# Reviewing a nanobody against a bacterial peptidoglycan binding-like domain

The target is a peptidoglycan binding-like domain-containing protein from Bacteria, possibly one domain of a longer chain: MLLSLKQTLNQDSPADPNDVLQVKKALIKTGHYDLPDYGLTPYPDTILFTAIKNFQKDSGLKVNGIICPHGKTIAKLNEELNKENPGVKSPIIRCPQCGGPHGGSKGDLCPDCDAKS

The starting nanobody, and first parent sequence, numbered sequentially along the chain: QVQLVESVGGLVQPGDSLRLSCAASGPIDDDYLFAWFRQVPGKEREFVSHIYGRHNTKYADSVEGRFTISRDSAKRTVYLQMNTLAPEDTAAYYCAATDDLLGYLGGPEAYTSWGQGTLVTVSS

In silico complex, binder last:
Amino acid sequence: MLLSLKQTLNQDSPADPNDVLQVKKALIKTGHYDLPDYGLTPYPDTILFTAIKNFQKDSGLKVNGIICPHGKTIAKLNEELNKENPGVKSPIIRCPQCGGPHGGSKGDLCPDCDAKS
Amino acid sequence: QVQLVESVGGLVQPGDSLRLSCAASGPIDDDYLFAWFRQVPGKEREFVSHIYGRHNTKYADSVEGRFTISRDSAKRTVYLQMNTLAPEDTAAYYCAATDDLLGYLGGPEAYTSWGQGTLVTVSS
């Protein structure tokens, strides 16, 4: 299943509980987050943001612990998840400012461009 | 309404290996957690192993190093490879599944779908 976030996921902002669960599940599948004995919670935690940074590092991305709805990190996550499910098609959407691909809606800024404003 | 069908178990000697399989049907996706439990008559069902995705695995201490859980590439069949079997491994083995990963996942109450169970007997 492709990730679609409602809100930017970062350590300093409120997070959507479903976004958190979806990202945790995705990172378990990529091997960056371990499924804990107590199960998942819908809350951001330090381990989640460490896992995001490790995924970014392994993927050659900016290591900032941030996942934006239309950014490179979510696009890379969806690319890795698609390797697990090879029949899934995802349209390539590009940021109107930098031309970089993102997984969001046409016309939206990518998180890197939005975060620099 | 996930349905789970386990392979036939068996009667084996101590030190033998046996592979169990669990075929899943119904509304399965890659977000399902699959588990094996076992039960000795008169005791509670005991966690053996679970797998999420293709690579996230967990084992009970009593089986770690001897048992391996895995999943086929289509993610609809789950396997339990049981090596170095001992008489204390004698039990009914159950396949279980859930798509809800909130809360403790080592207890049988976390799982919403169950197989009928299959008997594995290791002679003493």

No binding was measured for anything described here; the structures and the outcomes alike are computed predictions.

## 1. D31N and Y52M

For the mutant carrying D31N and Y52M, the association with the target was predicted to be heavily disfavored relative to the parent sequence. D31 sits in CDR1, the first binding loop, and formed a salt bridge with the target's K29. Y52, in CDR2, packed against the target's K25, I28 and K29. With both replaced, the model could no longer place the binder with confidence. Asparagine is neutral, so it probably could not stand in for the aspartate's charge, though the two substitutions cannot be separated. The parent sequence stayed as it was.

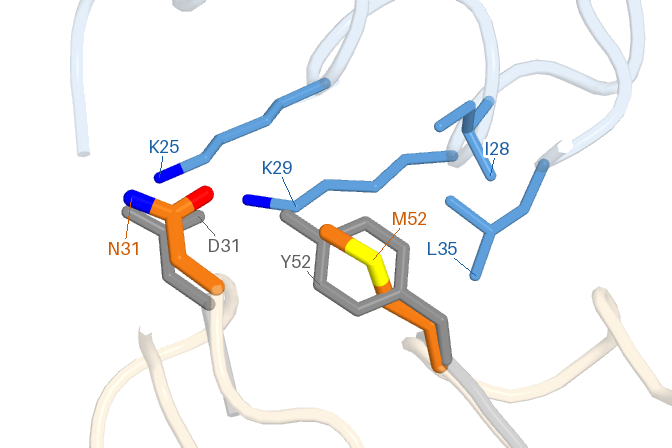
D31N and Y52M beside target residues K25, I28, K29 and L35, with the old side chains in gray, the new ones in orange and the target in blue. Throughout, dashed lines are the polar contacts of just the one model drawn; only those that persist from model to model count as bonds in the text.

## 2. G103N and Y104L

As a result of G103N and Y104L, affinity toward the target was predicted to be neither gained nor lost. Both positions are in CDR3. G103 had paired backbone to backbone with the target's G39; N103 lost that bond and only skimmed Y38. Y104 had been marginal, whereas L104 packed on the target's L35, Y38 and G39 and formed a backbone H-bond with Y38. The pose shifted, and binder residue L105 gave up its packing on L35 and its backbone bond with D37. The new contacts may simply have offset the lost ones. Neither substitution was kept.

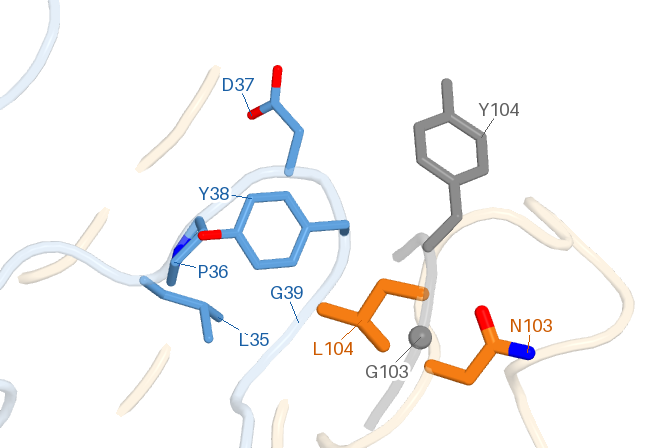
G103N and Y104L near target residues L35, P36, D37, Y38 and G39.

## 3. L33F, Y52L and L105F

L33F, Y52L and L105F are worth a look, because together they were predicted to impair binding to the target severely. L33, in CDR1, had only brushed the target's L35. Y52 packed on K25, I28 and K29, and L105, in CDR3, packed on L35 and G39 while its backbone bonded to that of D37. No reliable placement emerged for the mutant. Phenylalanine is bulkier than leucine and may have fitted poorly at 105, but Y52L removed an aromatic ring at the same time, so the cause stays open. The parent sequence was retained.

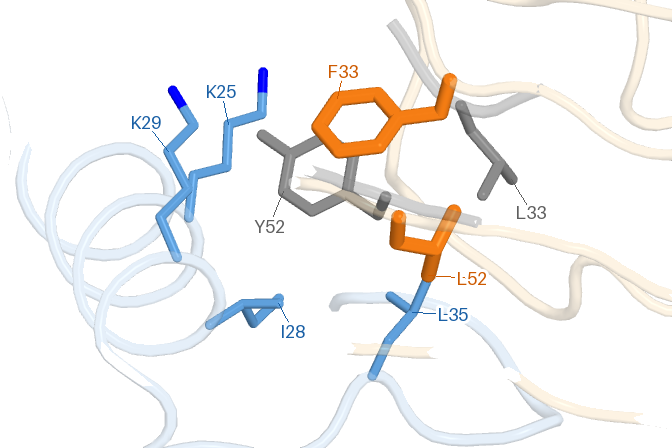
L33F, Y52L and L105F, drawn with target residues K25, I28, K29 and L35.

## 4. Y52G and N56L

The thing to know about Y52G and N56L is that the pair was predicted to weaken the interaction with the target greatly. Both residues lie in CDR2. Y52 covered the target's K25, I28 and K29, and N56 packed on I28. Once again the predicted complex was too uncertain to read contacts from. Glycine has no side chain with which to replace the tyrosine's packing, which is a likely part of the loss; the share owed to N56L is unknown. Neither change went forward.

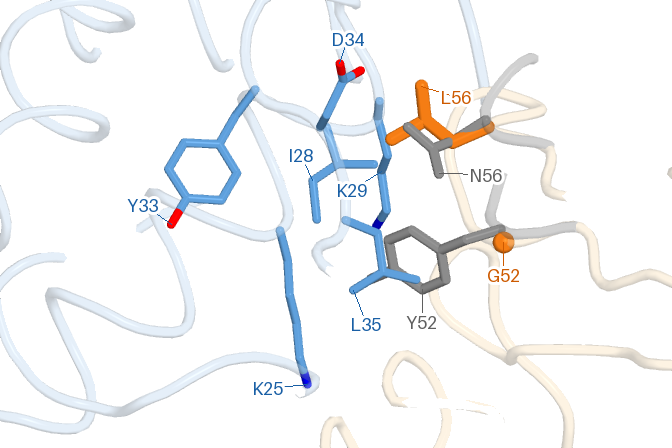
Y52G and N56L near target residues K25, I28, K29, Y33, D34 and L35.

## 5. L102M

In terms of binding, L102M was predicted to be a clear improvement over the parent sequence. L102, in CDR3, packed on the target's L21 and L40. M102 kept the contact with L21 and exchanged L40 for P42. Methionine is also hydrophobic but longer and more flexible, which may have helped it settle against this surface. As the only substitution in this mutant, L102M owns the predicted gain. It was carried forward into the new parent sequence.

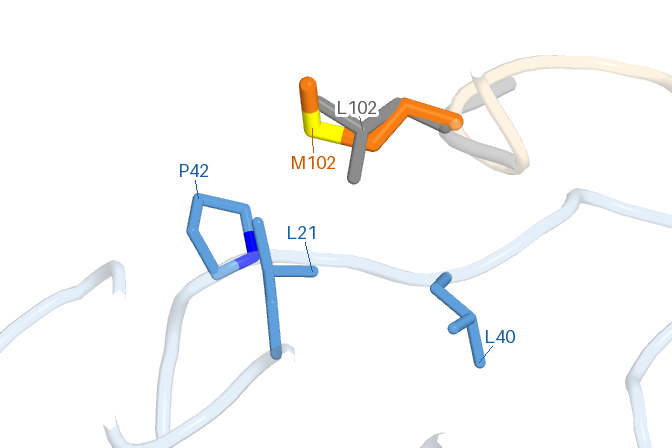
L102M near target residues L21, L40 and P42.

## 6. G103L

For the mutant carrying G103L, the association with the target was predicted to be on par with the parent sequence. G103 again supplied a backbone H-bond to the backbone of the target's G39. L103 lost it and came only marginally close to Y38 and G39. The pose shifted, and binder residue K58 no longer packed on D37. Those are losses without a listed gain, so the contacts do not explain why the prediction held level. The glycine stayed in the parent sequence.

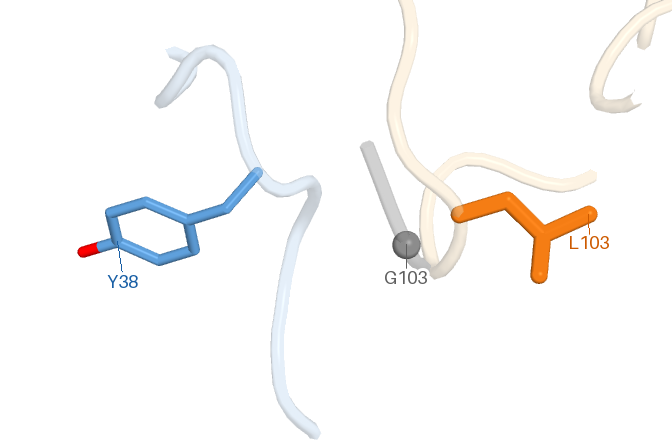
G103L beside target residue Y38.

## 7. G26R, L101G and Y104Q

As a result of G26R, L101G and Y104Q, much affinity toward the target was predicted to be lost. G26, in CDR1, had no steady contact with the target, and Y104 only grazed D37 and Y38. L101, in CDR3, did more: it packed on the target's L35 and L40 and shared a backbone H-bond with L40. The mutant's pose could not be trusted. Cutting leucine back to glycine removes a hydrophobic side chain from a hydrophobic contact, a plausible contributor among three simultaneous changes. None of them was kept.

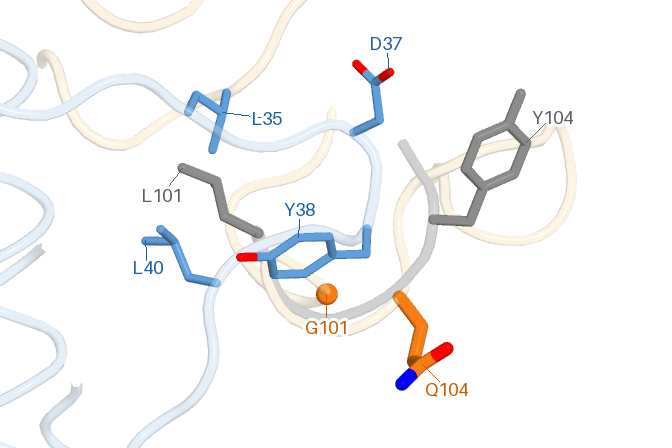
L101G and Y104Q near target residues L35, D37, Y38 and L40.

## 8. K58R and G106L

K58R and G106L are worth a look, because together they were predicted to improve binding to the target clearly. K58, in CDR2, packed on the target's D37 and held a salt bridge with it; R58 kept the salt bridge but not the packing. G106, in CDR3, had no steady contact, while L106 packed on D37. Binder residue Y104 also gained packing on Y38. The added side chain at 106 probably gave the loop more surface to use, but the credit cannot be divided between the two. Both entered the parent sequence.

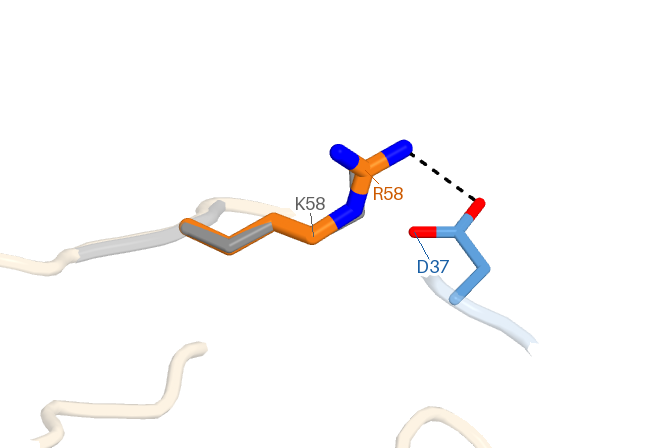
K58R beside target residue D37.

## 9. R58T, M102Y and G103A

The thing to know about R58T, M102Y and G103A is that the trio was predicted to weaken the interaction with the target greatly. The new R58 had its salt bridge with the target's D37; T58 made no steady contact. Y102 still packed on L21 and added L40, and A103 preserved the backbone H-bond with G39. The pose shifted. Threonine carries no charge to offer D37, which is the most visible loss, though the other two substitutions may have contributed. The parent sequence was unchanged.

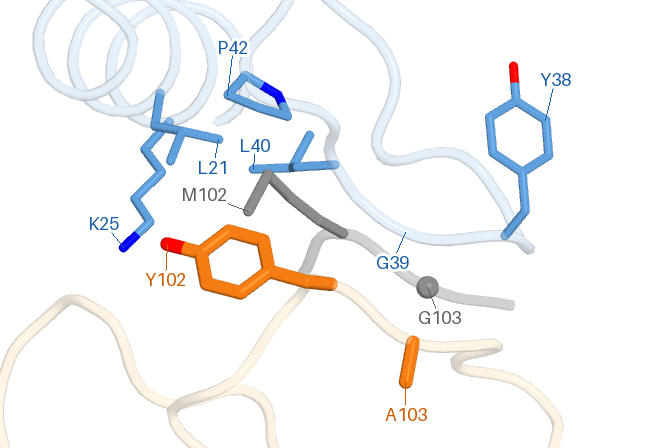
M102Y and G103A near target residues L21, K25, Y38, G39, L40 and P42.

## 10. G103P and L105M

In terms of binding, G103P and L105M were together predicted to be a step backward from the parent sequence. P103 lost the backbone H-bond with the target's G39 and was left with marginal contacts. M105 kept everything L105 had: packing on L35 and G39, and the backbone bond with D37. Elsewhere, R58 exchanged its salt bridge with D37 for an H-bond to the backbone of L35, and Y52 lost its packing on K25. Proline stiffens a loop, which may have disturbed this region. Neither substitution was adopted.

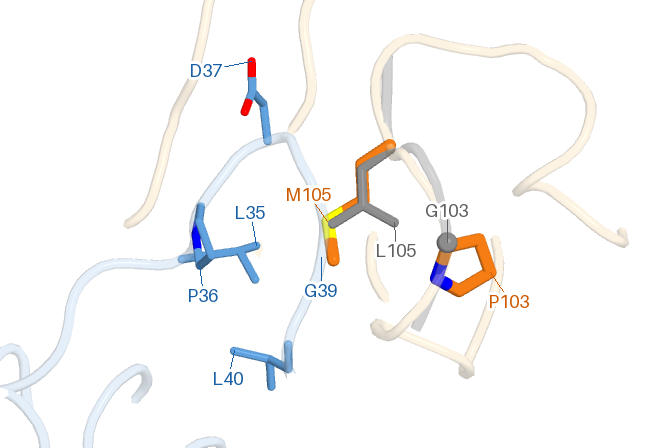
G103P and L105M near target residues L35, P36, D37, G39 and L40.

## 11. D31F

For the mutant carrying D31F, the association with the target was predicted to be strongly disfavored relative to the parent sequence. D31 formed its salt bridge with the target's K29. F31 packed instead on M1, K25 and K29, the pose shifted, and R58 picked up an H-bond to the backbone of L35. The mutant therefore had more packing at this position, yet fared much worse. The likely reason is the loss of a negative charge facing a lysine. With nothing else altered, the predicted loss belongs to D31F, and the aspartate remained.

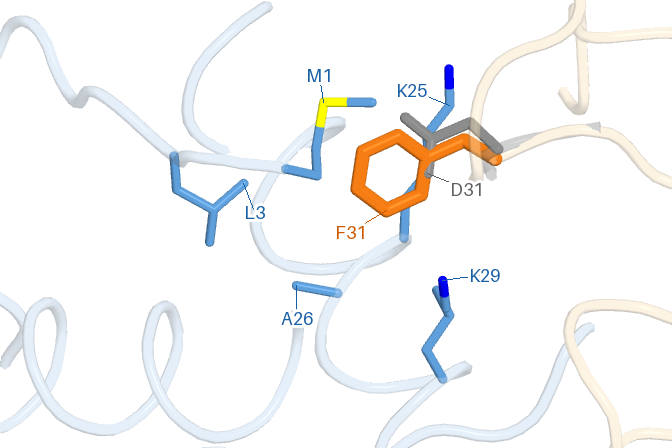
D31F near target residues M1, L3, K25, A26 and K29.

## 12. R58I and Y104G

As a result of R58I and Y104G, affinity toward the target was predicted to be largely lost. R58 had its salt bridge with the target's D37, and I58 touched nothing steadily. Y104 had packed on D37 and Y38, where G104 was barely within reach. Isoleucine is uncharged and cannot replace arginine's attraction to an aspartate, while glycine gives up the tyrosine's bulk. Both losses probably counted, in unknown proportion. The parent sequence kept R58 and Y104.

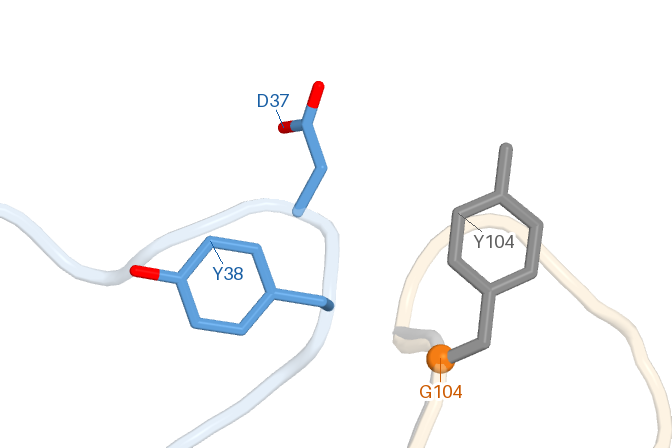
Y104G beside target residues D37 and Y38.

## 13. R54Y, H55T and D99I

R54Y, H55T and D99I are worth a look, because together they were predicted to improve binding to the target clearly. In CDR2, R54 had a salt bridge with the target's E84; Y54 instead packed on N85 and P86. H55 had no steady contact, but T55 packed on G87 and V88. In CDR3, position 99 stayed marginal to K25. The pose shifted: N56 gained an H-bond to D34, and R58 traded its salt bridge with D37 for an H-bond to the backbone of L35. The wider CDR2 contact may explain the gain, though no single substitution can claim it. All three were carried forward.

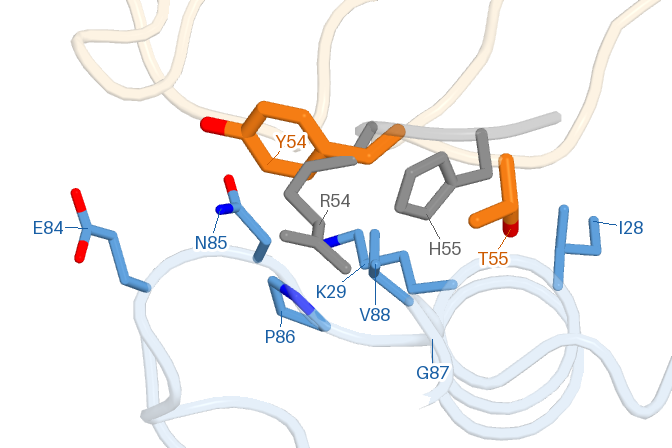
R54Y and H55T near target residues I28, K29, E84, N85, P86, G87 and V88.

## 14. I99D, G103N and L105E

The thing to know about I99D, G103N and L105E is that the set was predicted to weaken the interaction with the target greatly. D99 lost even the marginal contact with the target's K25. N103 lost the backbone H-bond with G39. E105 lost the packing on L35 and G39 along with the backbone bond to D37, and L106 came off D37. R58 regained its salt bridge with D37, which was evidently not enough. A charged glutamate is a poor substitute for leucine against L35, a probable factor among several. The parent sequence stood.

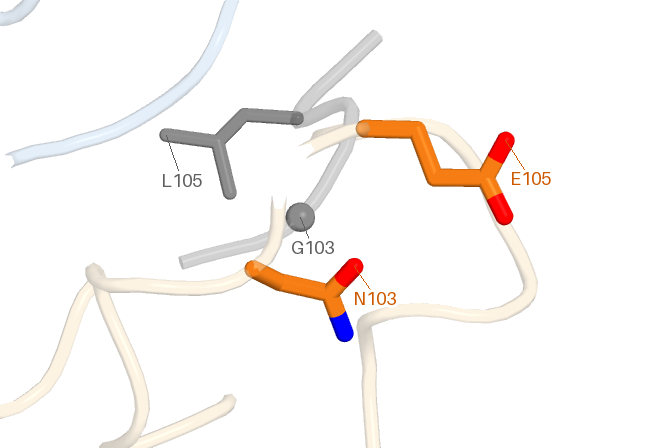
G103N and L105E, with no target residue close enough to be drawn.

## 15. D31N, Y52W and Y104R

In terms of binding, D31N, Y52W and Y104R were together predicted to be a large step backward from the parent sequence. D31 was still bridging to the target's K29, Y52 still packing on K25, I28 and K29, and Y104 packing on D37. The model settled on no dependable arrangement for the mutant. Asparagine again lacks the charge to pair with K29, a reasonable suspect. Tryptophan kept an aromatic ring at 52, but that did not rescue this combination. All three original residues stayed.

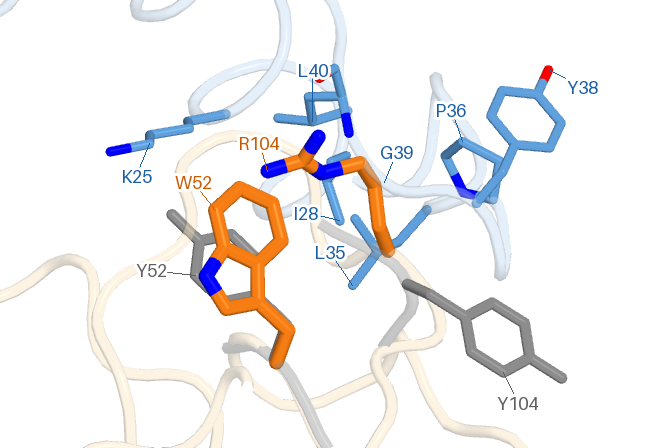
Y52W and Y104R near target residues K25, I28, L35, P36, Y38, G39 and L40.

## 16. N56Y and L106K

For the mutant carrying N56Y and L106K, the association with the target was predicted to be heavily disfavored relative to the parent sequence. Locally, the contacts looked richer. Y56 packed on the target's I28, D34 and L35, with H-bonds to D34 and to the backbone of L35, and K106 added a salt bridge to its packing on D37. Yet L33 lost L35, and Y54 lost both N85 and P86. The larger tyrosine may have crowded its neighbors, but the contacts do not fully account for so large a drop. Neither change was kept.

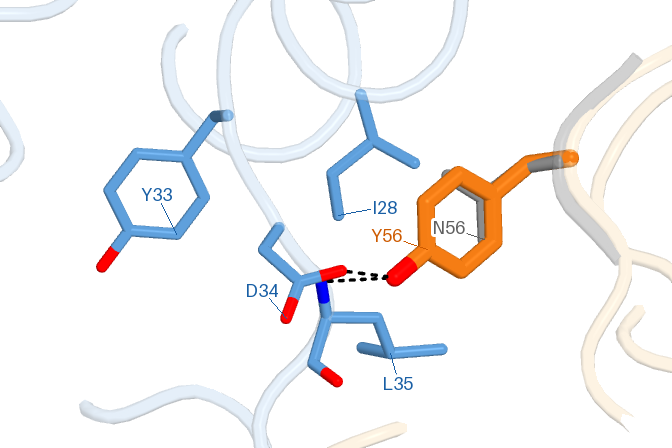
N56Y near target residues I28, Y33, D34 and L35.

## 17. R58N, L101V and L105F

As a result of R58N, L101V and L105F, affinity toward the target was predicted to be lost to a large degree. R58 made an H-bond to the backbone of the target's L35 and packed on D37. L101 packed on K25 and L40, with a backbone bond to L40, and L105 packed on L35 and G39, with a backbone bond to D37. No trustworthy pose came back. Asparagine is shorter than arginine and uncharged, so it probably could not cover R58's role; the other two changes remain possible causes. The parent sequence was left intact.

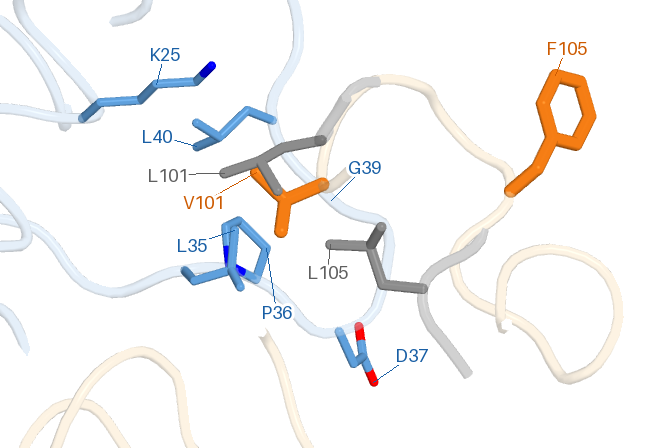
L101V and L105F near target residues K25, L35, P36, D37, G39 and L40.

## The final design

The best design is the parent sequence reached with mutant 13. It carries R54Y, H55T, K58R, D99I, L102M and G106L, and is predicted to bind far better than the starting nanobody: QVQLVESVGGLVQPGDSLRLSCAASGPIDDDYLFAWFRQVPGKEREFVSHIYGYTNTRYADSVEGRFTISRDSAKRTVYLQMNTLAPEDTAAYYCAATIDLMGYLLGPEAYTSWGQGTLVTVSS

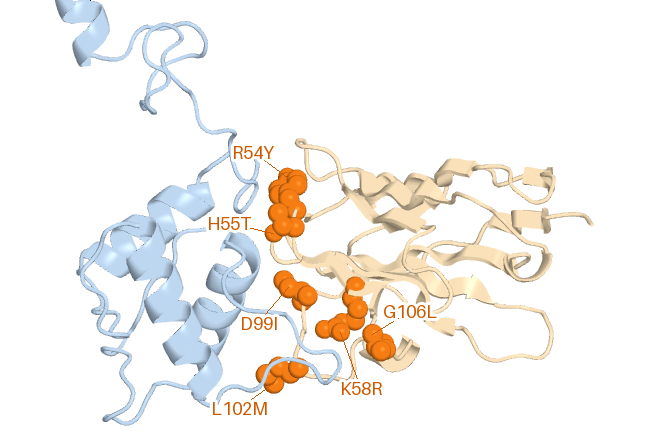
The whole final complex, with the target in pale blue, the binder in pale orange and the side chains that differ from the start as orange spheres.

## What this target wants from a binder

The predictions favor acidic residues in CDR1, facing the target's K29. D31 is the best-supported case, since D31F alone was costly and D31N appeared only in failing mutants. D30 makes the same kind of salt bridge but was never varied.

In CDR2, keep tyrosine at 52, against K25, I28 and K29. Methionine, leucine, glycine and tryptophan all appeared in mutants predicted to be far worse, though always with other changes. Position 58 favors a long, positively charged side chain near D37 and L35; threonine, isoleucine and asparagine all coincided with large losses. Y54 and T55 suit the stretch from N85 to V88, but their gain was shared with D99I. Asparagine at 56 is the safer choice.

In CDR3, the predictions favor hydrophobic side chains at 101, 102, 105 and 106. Methionine at 102 has the clearest support, having been tested alone. Leucine should stay at 101 and 105, where glycine or valine, and phenylalanine or glutamate, came with large losses in combination. Leucine at 106 arrived in a favorable pair, and lysine there in a poor one. Position 103 is more forgiving: G103L was neutral alone, but proline is best avoided. Tyrosine is the sensible default at 104, although leucine was tolerated alongside G103N.

The broader caution is that added contacts did not guarantee a better prediction, as D31F showed. Protect the charge pairing with K29 and the hydrophobic CDR3 contacts first, and test new substitutions singly where possible.